A binder for this site on the DUF488 family protein from Oricola has to grip a surface made mostly of loops and crowded with positive charge. Arginines and a lysine offer flexible, water-loving partners, while a tyrosine, a glycine and a methionine provide a small patch for nonpolar packing. All structures and binding effects described here are computed predictions, not measurements.

Target sequence: MGKEVTARIRTKRAYRAARVSDGRRILVDRIWPRGMTQDRLRIAEWAKEIAPSDELRRWFGHDPAKWDRFRASYFRELDGMPDEISRILGLLDEGPITLVYGAKNEMHNNAVALAEYLEEKMREQETAAGRSGHPSCFLRPWEAAPQASSGTDAHGRAFGRARHNR

Starting minibinder, 89 residues: GFSVDPNSFDGVLARYRYYKRNGLLPPNFEEQYKEFKERLRKIAGESEDEYDDDDFIDDLEDFIEMLEDNKEDPEDIAFFKSLLDYAKQ

Backbone model:
């Protein structure tokens, strides 16, 4: 009984057929998938605000060599949206969710990164519910590189969002 | 009334089926390429100078993926796959 746990958070390309087993389908791109209609996508919502910033998306350009830096930068953006993350995690009370996306690279895209982030937040909530708030319980893995945040100029632009002061 | 959105992938499929049923498909790959590139360009909202052959190939691949995953008529899928092969040469 329950010998294989079905993933509660899944990802699926927009151009693949929607299935009942997808559960609640959420489009997580900022741009609507070309050629698709609402009837074909069968999404419950379009969560545009959870998508990577335009600046980060353009910097990434779906370049696999930039995947680790994209992921880290996107996680930092998601840290700034705790209410939206909590809302999406709450949808799991009603069954599995599927993050719908348009990118051709199925392994290195924003939906995969978002799924990883949500899974980590789920584990944090489960640990906090089972144990008291220990200070070390709030460390996030993607914040493990303090040298990237040095105050030295010309260093530490880890995102594609380098804002030049004018 | 309700109709298929002509500016969607479902609209492209409906247009193809109308052409096939009525004997109106363009007679060769070159004419077919021109017709369906124009259809996909309009869906993308792009002007002719902004929508190149690589853009067409990308959109056609996504369209074919939709047809395959929805288990559309194999003859219709084969037509668009042949058109994709033509576009890639």
């Amino acid at each position: 009984m329950g010998k294989e746990v079905t993933a509660r958070i899944r990802t699926k390309r927009a151009y693949r057929a929607a299935r009942v087993s997808d559960g609640r389908r959420i489009l997580v791109d900022r741009i609507w998938p070309r050629g698709m209609t609402q009837d074909r996508l069968r999404i419950a919502e379009w969560a545009k605000e959870i998508a990577p910033s335009d600046e980060l998306r353009r910097w990434f350009g779906h370049d696999p060599a930039k995947w680790d830096r994209f992921r880290a930068s996107y996680f930092r953006e998601l840290d700034g949206m705790p209410d939206e993350i909590s809302r999406i995690l709450g949808l799991l009370d009603e069954g599995p969710i599927t993050l719908v996306y348009g990118a051709k690279n199925e392994m290195h895209n924003n939906a995969v990164a978002l799924a990883e982030y949500l899974e980590e937040k789920m584990r944090e909530q489960e640990t906090a519910a089972g144990r008291s708030g220990h200070p070390s319980c709030f460390l996030r893995p993607w914040e493990a590189a303090p040298q990237a945040s040095s105050g030295t100029d010309a260093h530490g632009r880890a995102f594609g969002r380098a804002r030049h002061n004018r | 009334g309700f109709s298929v959105d002509p500016n969607s992938f479902d609209g492209v499929l409906a247009r193809y089926r109308y052409y096939k049923r009525n004997g109106l498909l363009p007679p060769n790959f070159e004419e077919q390429y021109k017709e369906f590139k124009e259809r996909l360009r309009k869906i993308a909202g792009e002007s002719e100078d902004e929508y190149d052959d690589d853009d067409f190939i990308d959109d056609l691949e996504d369209f074919i993926e939709m047809l395959e995953d929805n288990k559309e008529d194999p003859e219709d899928i084969a037509f668009f796959k042949s058109l994709l092969d033509y576009a890639k040469q």

Each round alters the parent sequence, meaning the best design so far. Residues belong to the binder unless identified as the target's.

Round 1 puts methionine in place of Glu61, arginine in place of Glu65 and isoleucine in place of Met66, all in helix 3. What this does to predicted binding is reduce it sharply. In the parent, Glu61 pairs with target Lys104, Glu65 with target Arg13 and Arg16, and Met66 rests against target Met36 and Arg40. The variant cannot be placed reliably, perhaps because it removes acids and sets a positive charge beside arginines.

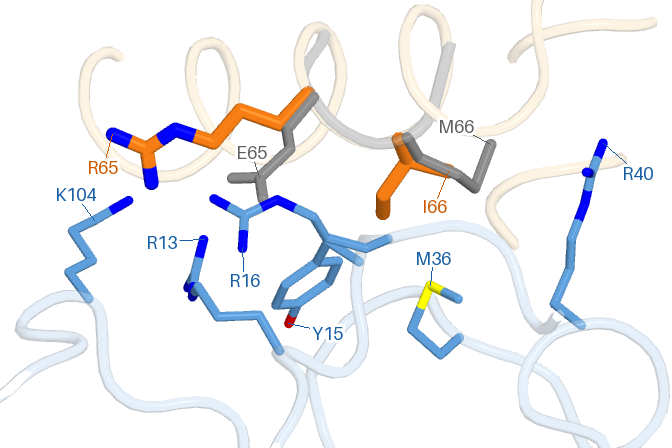
Arginine at 65 and isoleucine at 66, with old side chains gray, new ones orange, and target Arg13, Tyr15, Arg16, Met36 and Arg40 blue. In every panel, a dashed line is a polar contact in that particular model; the text goes by what most predictions agree on, which may be fewer bonds.

Round 2 tries phenylalanine in place of Asp62, glutamine in place of Glu65 and tryptophan in place of Glu72. Together they push predicted binding far downward. The parent's Asp62 forms salt bridges with target Arg13 and Lys104, and loop residue Glu72 with target Arg40. No dependable complex emerges; lost charge pairing is a plausible cause, though the added bulk may also matter.

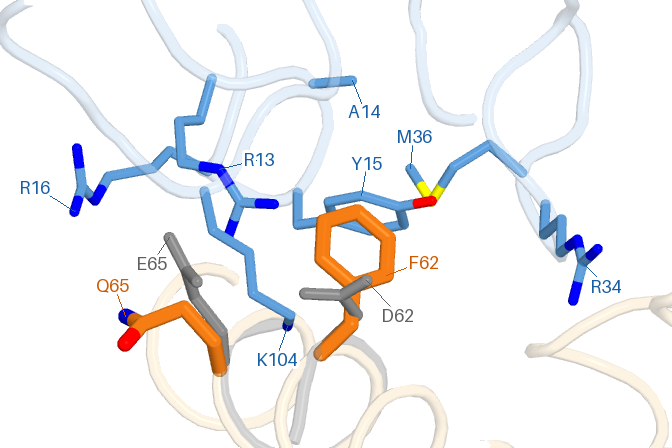
Phenylalanine at 62 and glutamine at 65, with target Arg13, Tyr15, Arg16 and Lys104.

Round 3 brings glutamate in place of Asp59, asparagine in place of Asp69 and arginine in place of Glu72. With these included, the binder is expected to fall far short of the parent sequence. From helix 3, Asp59 originally pairs with target Arg34 and Asp69 lies against target Arg16. The new arrangement is uncertain. Arg72 could repel target Arg40, but its effect is not isolated.

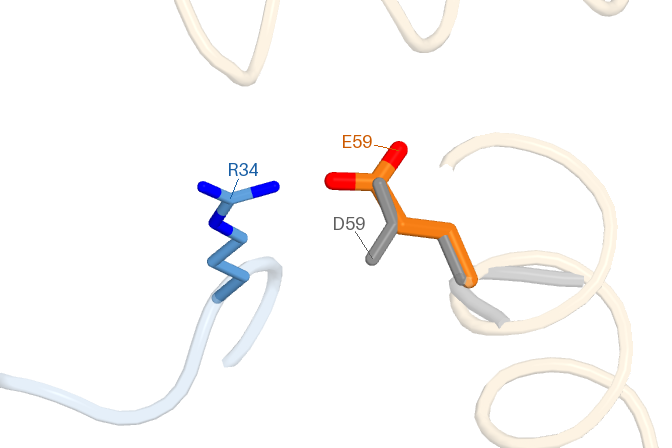
Glutamate in place of Asp59, with target Arg34.

In round 4, glutamate in place of Ala14 produces essentially no change in predicted binding. Neither side chain at this helix 1 position keeps a steady contact with the target, so the extra acid apparently lacks a partner. The starting design remains the parent.

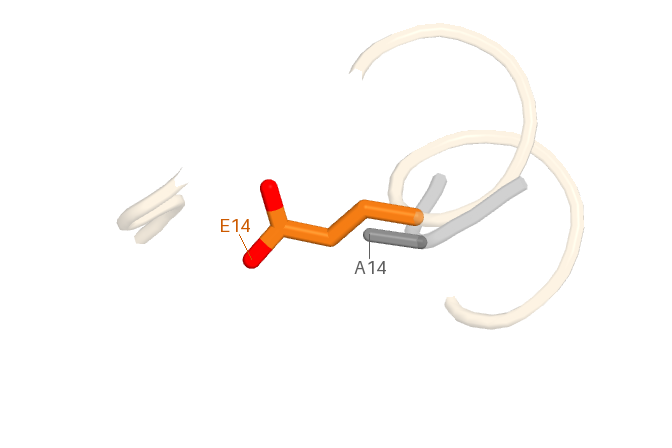
Glutamate in place of Ala14, with no target residue near enough to draw.

In round 5, leucine in place of Phe9, in helix 1, strongly disfavors modelled binding. Like phenylalanine, leucine touches target Tyr15 and Gly35 and makes a backbone-to-backbone hydrogen bond with that glycine. However, the binder shifts, losing the packing of Asp10 against target Arg40 and of Met66 against target Met36. The flat aromatic ring may seat the binder in a way that the smaller, branched leucine cannot.

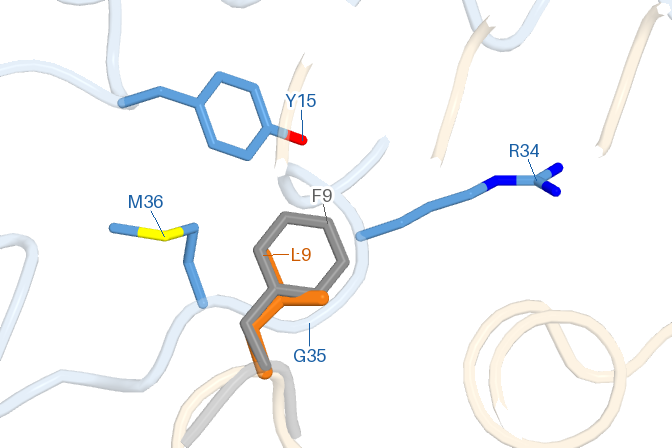
Leucine in place of Phe9, with target Tyr15, Arg34, Gly35 and Met36.

Round 6 combines asparagine in place of Ile43, glutamine in place of Asp58 and arginine in place of Glu65. Their effect on predicted binding is a large reduction. In the parent, Ile43 in helix 2 only grazes target Gly35, while Asp58 in helix 3 meets target Lys104 through packing and a backbone hydrogen bond. The new contacts cannot be trusted, but charge reversal at 65 is again a suspect.

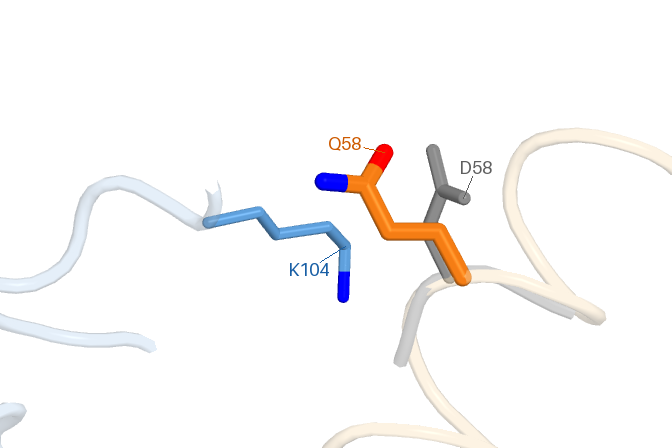
Glutamine in place of Asp58, with target Lys104.

Round 7 uses methionine in place of Phe9, asparagine in place of Asp58 and histidine in place of Asp69. These drive computed binding steeply downward, leaving no well-defined complex. The ring beside target Tyr15 is gone, as are the acids near target Lys104 and Arg16, and any of these losses could contribute.

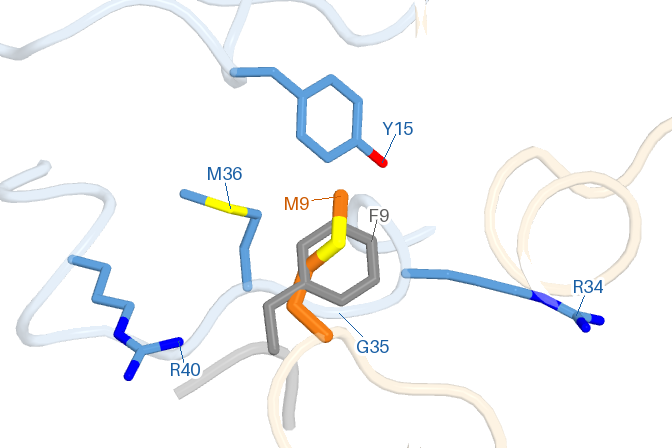
Methionine in place of Phe9, with target Tyr15, Gly35 and Met36.

Round 8 sets tryptophan in place of Phe9, tyrosine in place of Asp58 and glycine in place of Glu65. As long as it carries these, the binder is predicted to trail the parent sequence badly. Its placement is unresolved. Glycine cannot form salt bridges with target Arg13 and Arg16 and tends to loosen helices, while the larger side chains may crowd target Tyr15 and Lys104.

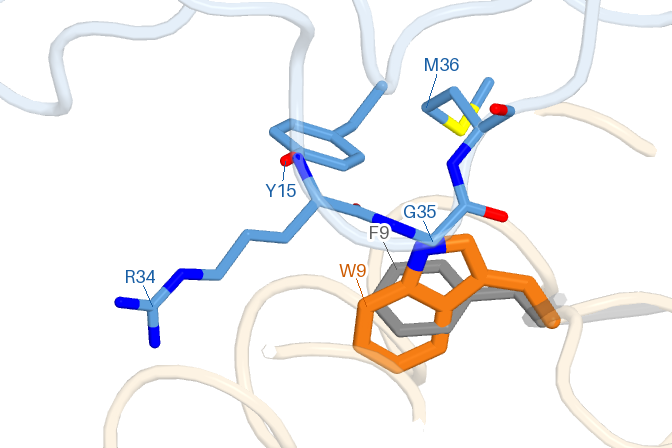
Tryptophan in place of Phe9, with target Tyr15, Gly35 and Met36.

Introduced in round 9, phenylalanine in place of Met66 produces a gain in predicted binding. The ring lies against target Met36 and Arg40, just as methionine does. Elsewhere, Ile43 now packs against target Arg34, and Asp10 stops packing against target Arg40 but keeps their salt bridge. A rigid ring may fill this spot well, though the unchanged partners leave the reason open. This variant becomes the parent sequence.

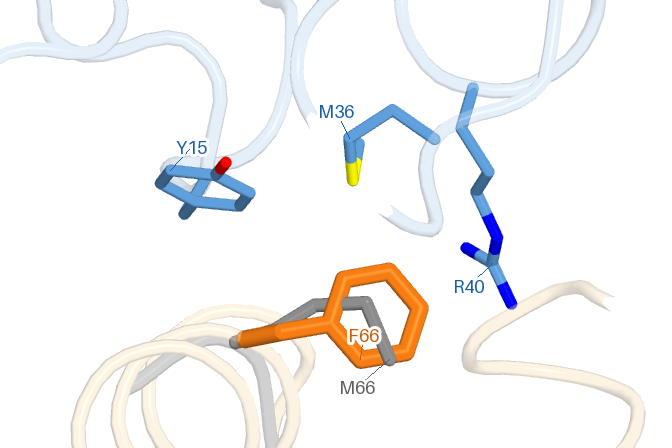
Phenylalanine in place of Met66, with target Tyr15, Met36 and Arg40.

Round 10 has threonine in place of Val4, threonine in place of Asp52 and asparagine in place of Asp62. The combination favors modelled binding. Asn62 replaces the salt bridges to target Arg13 and Lys104 with hydrogen bonds and stays against target Tyr15; a neutral amide may be easier to bury there than an acid. New packing joins Phe2 to target Arg40, Phe9 to target Met36 and Ile43 to target Gly35. Loop positions 4 and 52 make no lasting target contact before or after, but could act indirectly. All three substitutions are carried forward.

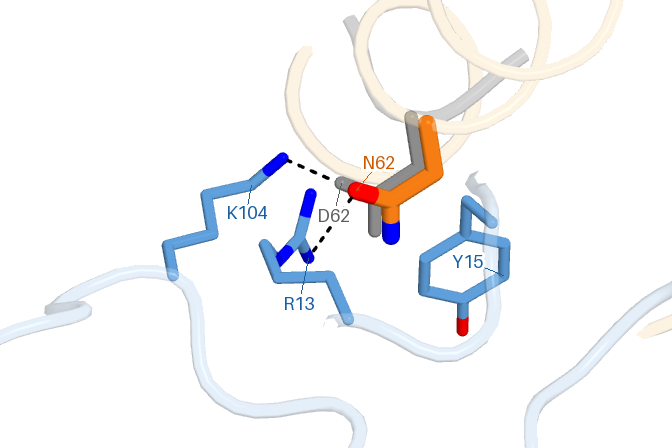
Asparagine in place of Asp62, with target Arg13, Tyr15 and Lys104.

Round 11 tests leucine in place of Asp10, aspartate in place of Asn62 and valine in place of Phe66. What they do to predicted binding is cut it severely, with no reliable placement remaining. Leucine cannot keep the salt bridge to target Arg40, and valine may be too short to reach target Met36. Aspartate at 62 is accommodated in earlier designs, making it a less likely sole cause.

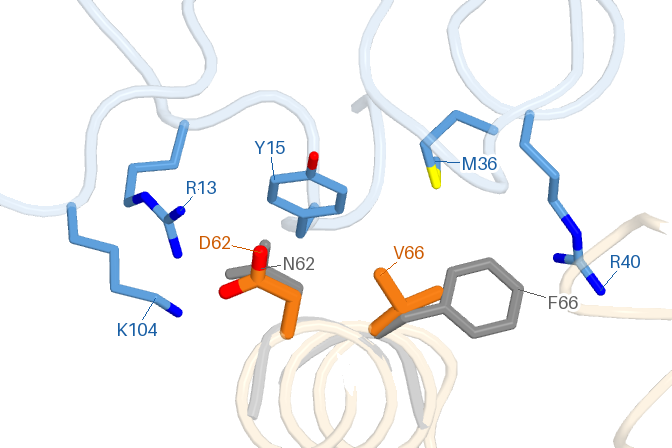
Aspartate at 62 and valine at 66, with target Arg13, Tyr15, Met36, Arg40 and Lys104.

Round 12 returns to glutamate in place of Ala14, which basically leaves predicted binding where it is. Position 14 again has no steady target partner, although Ile43 loses its packing against target Gly35. The parent sequence is unchanged.

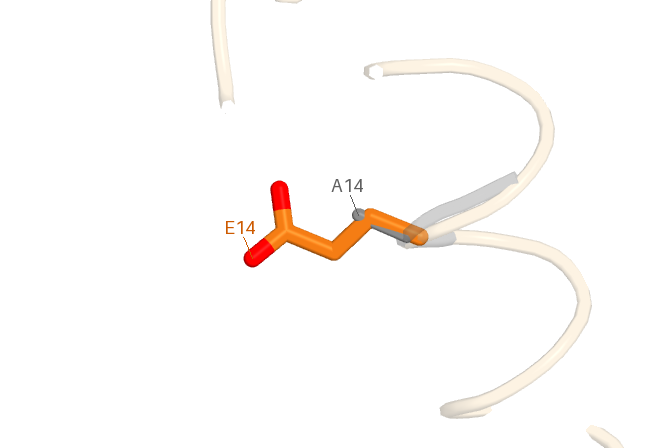
Glutamate in place of Ala14, with no target residue within drawing range.

In round 13, with threonine in place of Ile43, the binder is expected to underperform the parent sequence by a wide margin. Isoleucine's packing against target Arg34 and Gly35 gives way to a hydrogen bond with that glycine's backbone, and the binder shifts. Tyr51 and Asp59 gain packing against target Arg34, and Asp10 against target Arg40. However, Phe9 leaves target Tyr15, Phe2 leaves target Arg40, and Asp58 loses its backbone hydrogen bond to target Lys104. The new polar contact seems to come at the cost of the overall fit.

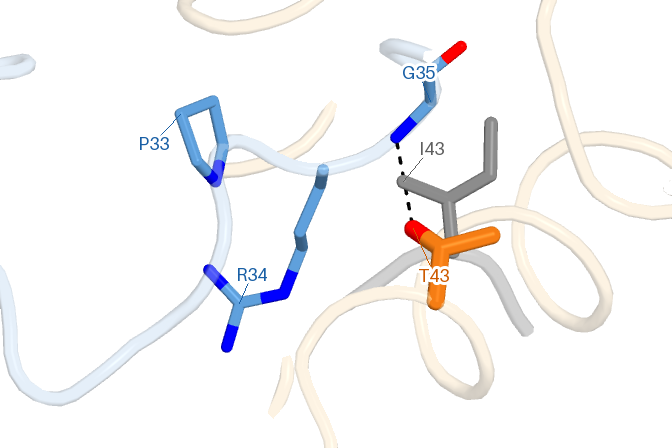
Threonine in place of Ile43, with target Pro33, Arg34 and Gly35.

Round 14 introduces glutamate in place of Ala14, leucine in place of Glu46 and methionine in place of Phe66, producing a gain in computed binding. Loop position 46 trades a salt bridge with target Arg34 for a glancing touch, Met66 keeps the ring's partners, and Glu14 still has none. Asp10 packs against target Arg40 and Glu72 pairs with it, while Phe2 loses contact there and Ile43 stops packing against target Gly35. These contacts do not clearly explain the gain, or establish that methionine beats phenylalanine. All three substitutions enter the parent sequence.

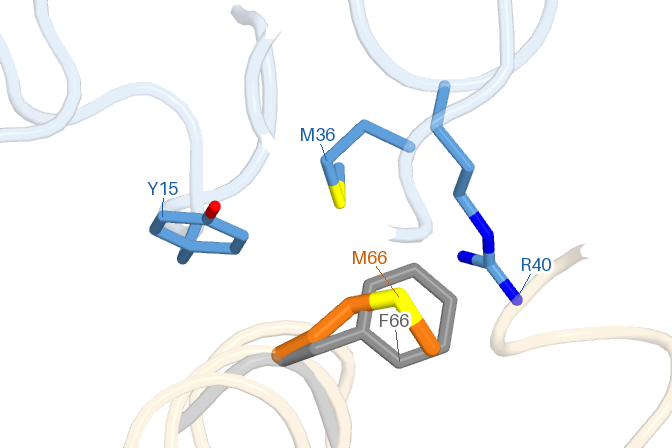
Methionine in place of Phe66, with target Tyr15, Met36 and Arg40.

In round 15, glutamate in place of Asp58, isoleucine in place of Asn62 and threonine in place of Glu65 together strongly disfavor predicted binding. No trustworthy complex results. Isoleucine's side chain cannot hydrogen-bond to target Arg13 or Lys104, and threonine cannot form salt bridges with target Arg13 and Arg16, so the polar network along helix 3 probably unravels.

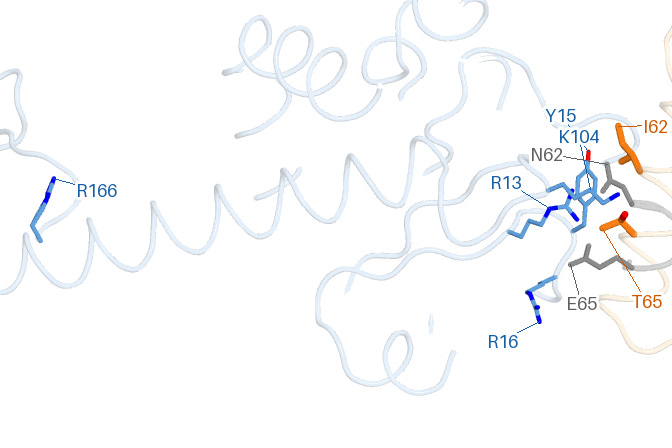
Isoleucine at 62 and threonine at 65, with target Arg13, Tyr15, Arg16 and Lys104.

The best design comes from round 14 and is predicted to bind far better than the start, with a confidently modelled interface: GFSTDPNSFDGVLERYRYYKRNGLLPPNFEEQYKEFKERLRKIAGLSEDEYTDDDFIDDLENFIEMLEDNKEDPEDIAFFKSLLDYAKQ

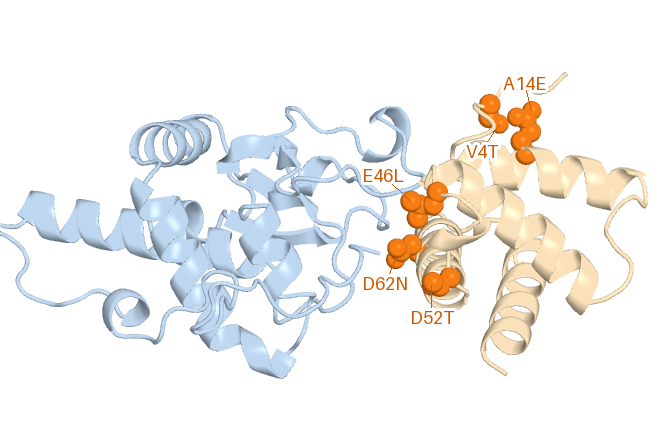
The final complex, with the target pale blue, the binder pale orange and side chains that differ from the start as orange spheres.

The predictions favor nonpolar anchors surrounded by well-placed polar groups. The anchors are phenylalanine at 9 against target Tyr15, Gly35 and Met36, isoleucine at 43 against target Arg34, and methionine or phenylalanine at 66 against target Met36 and Arg40. Around them, Asp58 and Glu61 meet target Lys104, Asp59 meets target Arg34, Glu65 spans target Arg13 and Arg16, and Asp69 contacts target Arg16 and Ala17. Asp10, Asn70 and Glu72 engage target Arg40. Position 62 appears to want a small hydrogen-bond acceptor, with asparagine in the best design.

Not every salt bridge seems necessary, since those at 46 and 62 disappear in favored combinations, and an unpartnered acid at 14 does little alone. The predictions argue most directly against leucine at 9 and threonine at 43. On the weaker evidence of combined substitutions, they also discourage replacing Glu65, putting a bulky nonpolar residue at 62, or facing the target's arginines with more positive charge.